# Substitutions in a nanobody directed at Staphylococcus VraC

The target, Staphylococcus VraC protein: MRPSYNENIFKTIQFIEADVRAYCALFQQQYTGKVPVLMCAQLWPNFDLFSQFLNDKIILTETRVAKNKELIVDQSYHAHLTCISQRQIKNITKYQFCLQLTIQGEVCVEIEQTFIKEGGSGAV

The starting nanobody, numbered sequentially rather than by an antibody scheme: QLQLVESGGGLVQAGGSMRLSCAASGTIAGNVVGWHRQAPGKQRELVAKILFSQTYYDDSVKGRFTISRDNTKNTVYLQMNSLKVEDTAVYYCAAYEFRRLRPDYWGQGTQVTVSS

A model of the two together, with the target as the first chain:
């Protein structure tokens, strides 16, 4: 299970027009040339950090989203994923991860997701 | 409840090619779908995954494997070229629920055996 507390992962990402149009069609939203903020929540499986949970009982309990600036189709953004909290209480480990999408140092979107894993140590 | 059924596995000689298919019982157009494999005595590992047009490949298969999808058939494919003996494994199709860290739905697996 080994993400370190405060581990930082960086990627450059782009939401291409065809994908955003497909997303909008699936969720019955009008395409406006802007990226729906909840589409960013589908980025999580693309971070290699999470492959370590493949065989774990881990459950999403909360998603929080903040949008400060619109995300534009075909524009490149820096994605910064951080593990901002890891707490173990008895047999339960609670993780909080924060994904920030930035351009030129300005945070456009912030997504925080909270996960609970059973069997914290696993080794006993 | 989404069901996934793999097909296309079998025996192939090293250097050969094989195409795996994963048929879903319902729409998967908005889901991350991937292929994982498990060799004897090893843990299951990610091979490739796809979300809309975005793809990811494990370094061990880059340039040799291609994942693709046909949403009108609710099917995901894994084209495997230049196969090596170390590609021998049971290959599983897997799909994620929205915003999940790990796949929530798994197929039963299909055996791929690469002989020298």
């Amino acid at each position: 299970m080994r993400p370190s507390y405060n581990e930082n992962i960086f990627k450059t990402i782009q939401f291409i027009e065809a994908d955003v149009r497909a997303y909008c069609a699936l969720f019955q939203q009008q395409y406006t040339g802007k990226v729906p903020v909840l589409m960013c929540a589908q980025l999580w499986p693309n971070f290699d950090l999470f492959s370590q949970f493949l065989n774990d009982k881990i459950i999403l309990t909360e998603t929080r989203v903040a949008k400060n600036k619109e995300l534009i189709v075909d524009q490149s953004y820096h994605a910064h994923l951080t593990c901002i909290s890891q707490r173990q209480i008895k047999n339960i480990t609670k993780y909080q991860f924060c994904l920030q999408l930035t351009i030129q140092g300005e945070v456009c979107v912030e997504i925080e997701q909270t996960f609970i894993k059973e069997g914290g140590s696993g080794a006993v | 409840q989404l069901q996934l059924v793999e097909s296309g596995g079998g025996l192939v000689q090293a250097g050969g090619s094989m195409r795996l298919s994963c048929a879903a019982s319902g729409t998967i157009a908005g889901n991350v779908v991937g292929w994982h494999r498990q060799a004897p005595g090893k843990q299951r590992e990610l091979v490739a995954k796809i979300l809309f047009s975005q793809t990811y490949y494990d370094d061990s298969v880059k340039g040799r494997f291609t994942i693709s999808r046909d949403n009108t058939k609710n099917t995901v494919y894994l084209q495997m070229n230049s196969l090596k003996v170390e590609d021998t494994a049971v290959y599983y199709c897997a799909a994620y629920e929205f915003r999940r860290l790990r796949p929530d739905y798994w197929g039963q697996g299909t055996q791929v055996t690469v002989s020298s």

All structures here are computed, and every statement about binding is inferred from them, not measured.

## Step 1: Phe98 to Pro

The Phe98 to Pro variant is predicted to bind less tightly than the reference, the best design so far, which is initially the starting nanobody. In the binder's CDR3 loop, Phe98 rests against target Ala41 and Gln42. Proline only grazes Gln42, and the backbone of binder Gly30 loses its hydrogen bond to that residue. The small ring probably cannot cover the same surface.

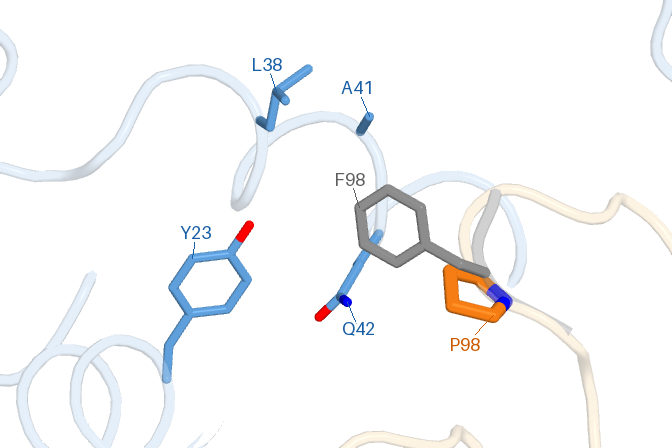
Phe98 to Pro, with the old side chain gray, the new one orange, and target Tyr23, Leu38, Ala41 and Gln42 blue. Here and below, any dashes link polar atoms that lie close in one sampled model; the text goes by what most predictions agree on, which may be fewer bonds.

## Step 2: Leu101 to Tyr

Carrying Leu101 to Tyr, the nanobody is expected to be a weaker binder than the reference. This CDR3 leucine nestles among target Phe50, Phe53 and Phe115, whereas the tyrosine variant cannot be placed reliably. A larger side chain with a polar tip may fit this nonpolar cluster poorly.

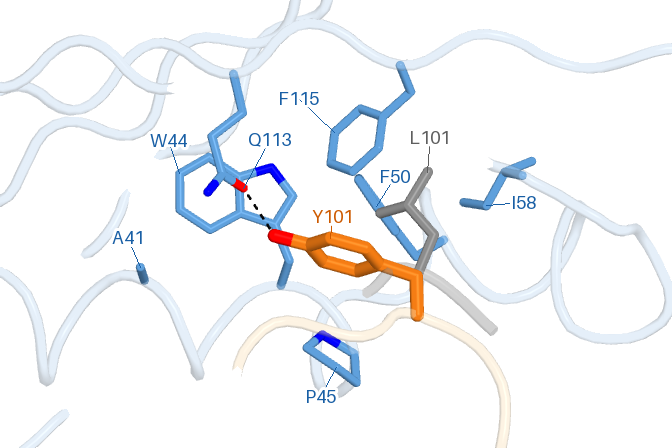
Leu101 to Tyr, near target Trp44, Phe50 and Phe115.

## Step 3: Tyr96 to Phe

With Tyr96 to Phe present, the binder's predicted hold loosens. Tyr96, in CDR3, lies against target Pro45, a common pairing of aromatic ring and proline. Phenylalanine lacks only the hydroxyl, yet its pose is uncertain. The hydroxyl appears to matter, although the contacts do not show why.

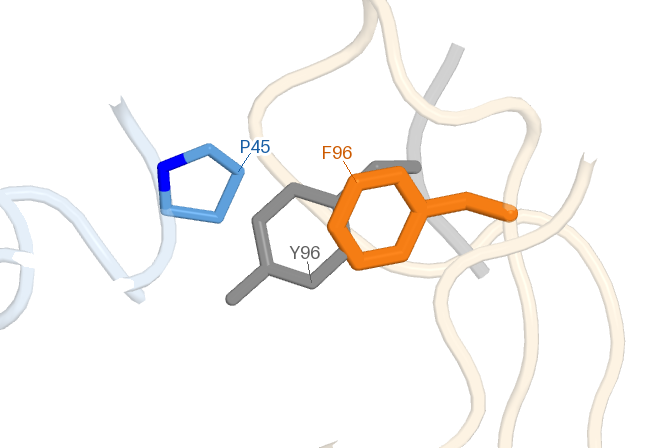
Tyr96 to Phe, beside target Pro45.

## Step 4: Lys49 to Tyr

The Lys49 to Tyr variant should, by prediction, bind less tightly than the reference. From CDR2, Lys49 touches target Pro45 and hydrogen-bonds to its backbone. No dependable arrangement emerges for tyrosine, whose rigid ring may be unable to follow the path of the flexible lysine.

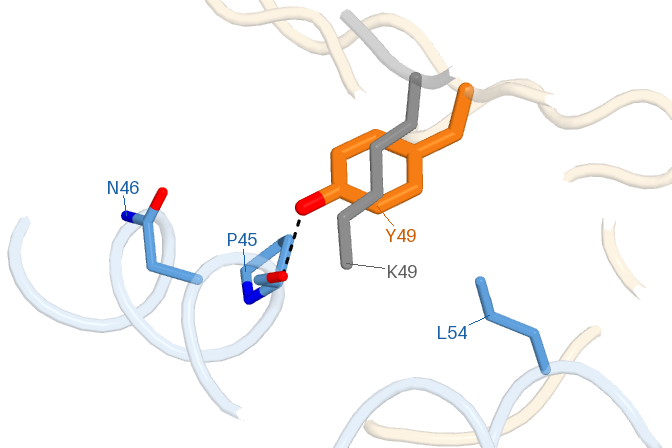
Lys49 to Tyr, with target Pro45, Asn46 and Leu54.

## Step 5: Tyr96 to Arg

Carrying Tyr96 to Arg, the nanobody is modelled as a far weaker binder than the reference. The ring that meets target Pro45 gives way to a flexible, charged chain, and the binding geometry becomes doubtful. Losing both ring and hydroxyl plausibly costs more than losing the hydroxyl alone.

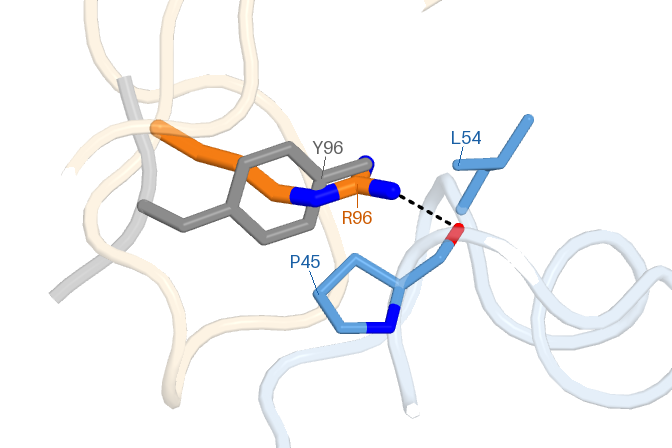
Tyr96 to Arg, with target Pro45 and Leu54.

## Step 6: Ser53 to Thr

Once Ser53 to Thr is introduced, the computed hold loosens sharply. Ser53, in CDR2, hydrogen-bonds to target Asp19 through both backbone and side chain. Threonine keeps a hydroxyl but adds a methyl group, which may crowd this close polar pairing. The variant has no trustworthy pose to confirm that.

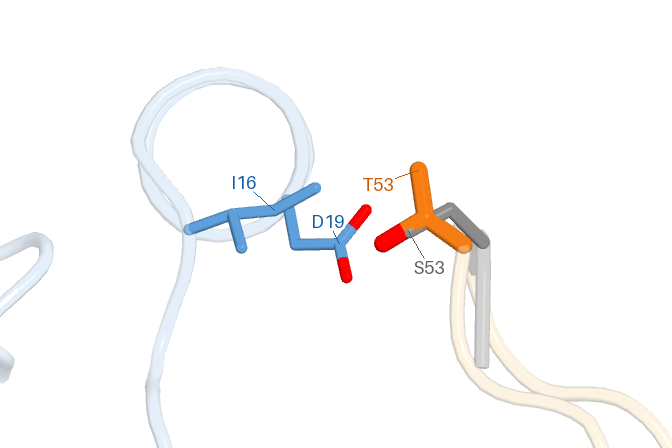
Ser53 to Thr, overlaid on the earlier design's pose, with target Ile16 and Asp19.

## Step 7: Arg102 to Ile

The Arg102 to Ile variant is predicted to bind more tightly than the reference. Arg102, in CDR3, lies along target Leu54 and Ile58 and hydrogen-bonds to the backbone of target Asp56. Isoleucine gives up that bond, keeps both nonpolar partners and adds target Phe53, which binder Leu101 ceases to touch. A branched hydrocarbon seems to suit this oily patch better than a charged chain. The variant becomes the reference.

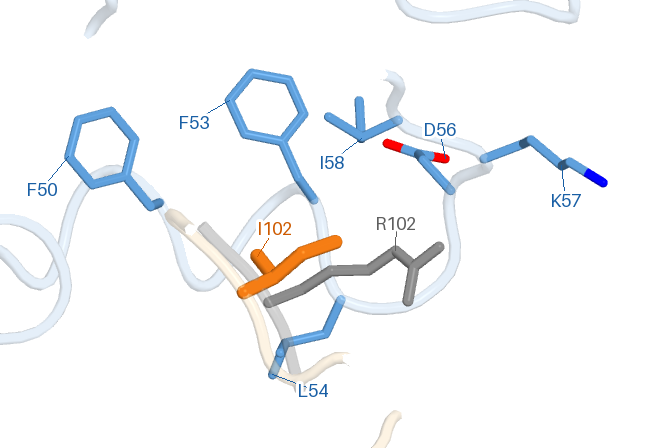
Arg102 to Ile, among target Phe53, Leu54, Asp56 and Ile58.

## Step 8: Phe98 to Ser

Bearing Phe98 to Ser, the nanobody is expected to bind more weakly than the new reference. There Phe98 covers target Leu38, Ala41 and Gln42, while serine makes no lasting contact. As with proline, the likely cost is lost packing from a broad side chain.

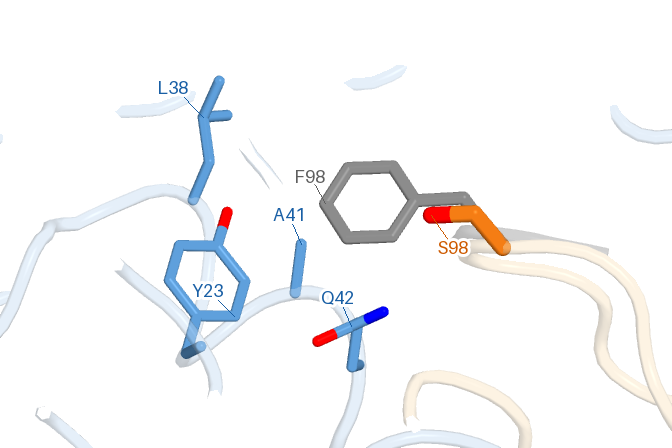
Phe98 to Ser, near target Leu38, Ala41 and Gln42.

## Step 9: Leu101 to Ala

With Leu101 to Ala, the modelled grip slackens. In the reference, Leu101 meets target Trp44, Phe50 and Phe115. Alanine keeps the phenylalanines and exchanges Trp44 for target Ile58, but probably underfills the site. Elsewhere, binder Tyr56 loses its hydrogen bond to target Asp48, and binder Tyr96 and Arg99 part from target Pro45 and Ala41, respectively.

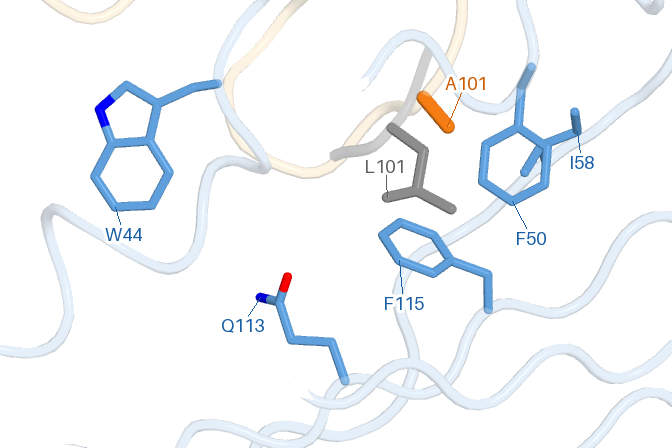
Leu101 to Ala, among target Trp44, Phe50, Ile58 and Phe115.

## Step 10: Tyr56 to Asp

The Tyr56 to Asp variant is computed to bind more tightly than the reference. Tyr56, in the binder's CDR2, leans on target Asp48 and hydrogen-bonds to it, whereas aspartate has no persistent target partner. Binder Gln54 gains a hydrogen bond to target Asp19, and binder Lys49 gains contact with target Asn46 while losing its bond to the Pro45 backbone.

The benefit may come from a resettling of CDR2, since the new residue's own contacts do not explain it. The reference now carries both Asp56 and Ile102.

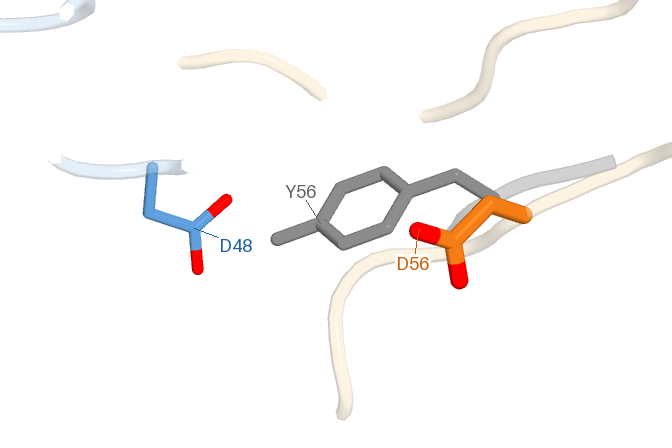
Tyr56 to Asp, beside target Asp48.

## Step 11: Leu101 to Gly

Carrying Leu101 to Gly, the nanobody is predicted to be a much weaker binder than the reference. Glycine offers no side chain to target Trp44, Phe50 and Phe115, and its placement is unresolved. An emptier site and a more flexible loop could explain why the penalty exceeds that of alanine.

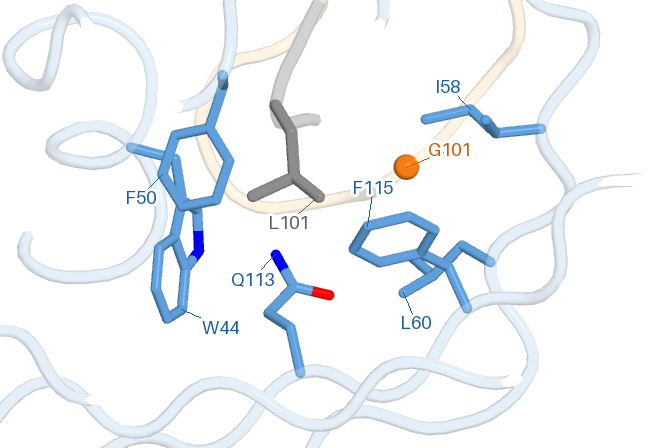
Leu101 to Gly, overlaid on the earlier design's pose, with target Trp44, Phe50 and Phe115.

## Step 12: Phe52 to His

With Phe52 to His in place, the expected hold weakens greatly. Phe52, in CDR2, sits against target Asp19, Ala22, Tyr23 and Met39, all in helices. Histidine yields no convincing pose. Though aromatic, it is smaller and more polar, and presumably matches this largely nonpolar surface poorly.

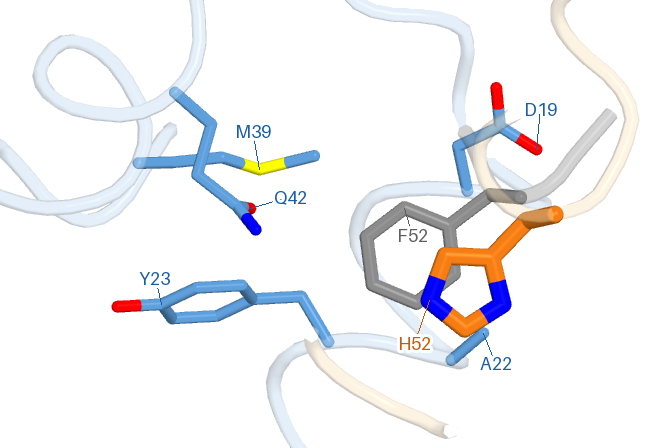
Phe52 to His, overlaid on the earlier design's pose, with target Asp19, Ala22, Tyr23 and Met39.

## Step 13: Ile102 to Arg

The Ile102 to Arg variant is predicted to bind far less tightly than the reference. Arginine recovers its hydrogen bond to the backbone of target Asp56 but cedes target Phe53 to binder Leu101. Binder Lys49 also regains its bond to the target's Pro45 backbone. As in step 7, nonpolar packing at this position appears to outweigh hydrogen bonding.

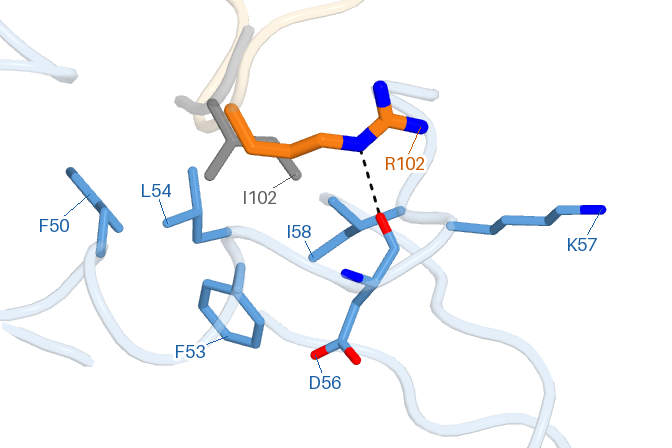
Ile102 to Arg, among target Phe53, Leu54, Asp56 and Ile58.

## Step 14: Tyr96 to Ile

Bearing Tyr96 to Ile, the nanobody is modelled as a much weaker binder than the reference. Isoleucine still touches target Pro45, but binder Lys49 no longer does, and binder Phe98 picks up target Tyr23. These modest changes hardly explain so large a loss. A branched chain may simply be a poor stand-in for tyrosine's flat ring and hydroxyl.

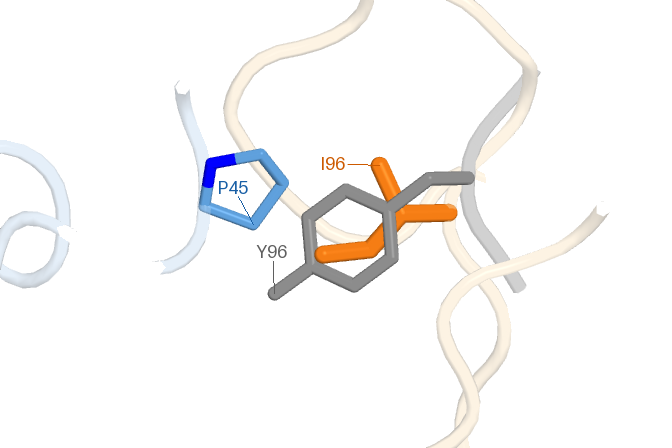
Tyr96 to Ile, beside target Pro45.

## Step 15: Arg99 to His

With Arg99 to His present, the predicted hold stays about the same. Both residues at this CDR3 position touch target Ala41 and use their backbone to hydrogen-bond to target Gln113, which may explain the tolerance. Histidine loses target Leu60, while binder Phe98 and Trp106 release target Ala41 and Leu54, respectively. The reference keeps Arg99.

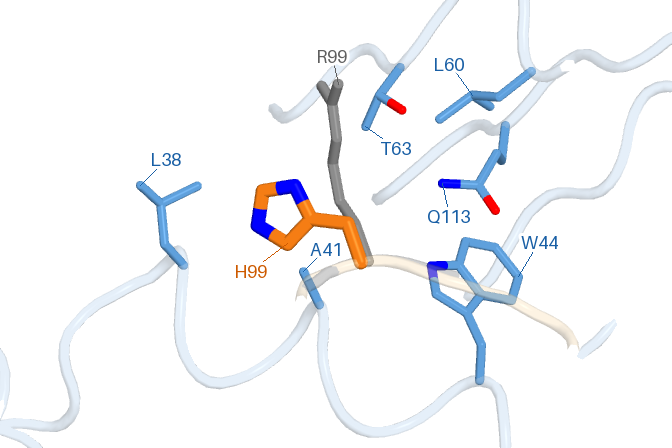
Arg99 to His, near target Ala41, Leu60 and Gln113.

## Step 16: Pro103 to Leu

The Pro103 to Leu variant is expected to bind far less tightly than the reference. Pro103, in CDR3, rests on target Leu54. Leucine finds no stable contact, and the binder shifts. Binder Tyr96 moves from target Pro45 to Leu54, and binder Arg99 reaches target Phe27. Binder Gln54 loses its hydrogen bond to target Asp19, and binder Phe98 leaves target Leu38. Proline's rigidity probably helps hold the loop in register.

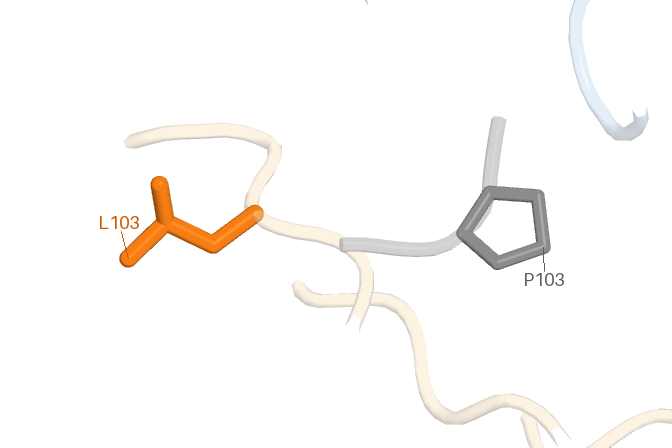
Pro103 to Leu, with the old binder overlaid on the new pose.

## The design with Tyr56 to Asp and Arg102 to Ile

The best design overall, reached in step 10, combines these two substitutions and is predicted to bind far more tightly than the starting nanobody.

Its sequence: QLQLVESGGGLVQAGGSMRLSCAASGTIAGNVVGWHRQAPGKQRELVAKILFSQTDYDDSVKGRFTISRDNTKNTVYLQMNSLKVEDTAVYYCAAYEFRRLIPDYWGQGTQVTVSS

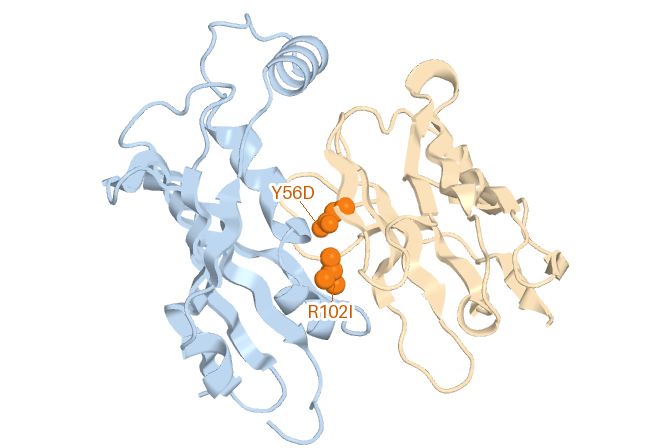
The whole final complex, with the target pale blue, the binder pale orange and the side chains changed from the start as orange spheres.

## What VraC wants from a binder

The predictions favor a CDR3 with closely fitted nonpolar side chains. Position 101 prefers leucine, against target Trp44, Phe50 and Phe115, to the larger tyrosine or the smaller alanine and glycine. Position 102 prefers isoleucine to arginine against target Phe53, Leu54 and Ile58. Also favored are tyrosine at 96 against target Pro45, a broad ring at 98 over target Ala41 and Gln42, and proline at 103. Position 99, which hydrogen-bonds through its backbone, accepts arginine or histidine.

In CDR2, the predictions favor lysine at 49, a nonpolar ring at 52 and a small, unbranched serine at 53 facing target Asp19. Aspartate at 56 is preferred to tyrosine even without a direct partner. The changes to avoid are those that shrink the main packing residues, make them more polar, or sacrifice nonpolar fit to gain a hydrogen bond.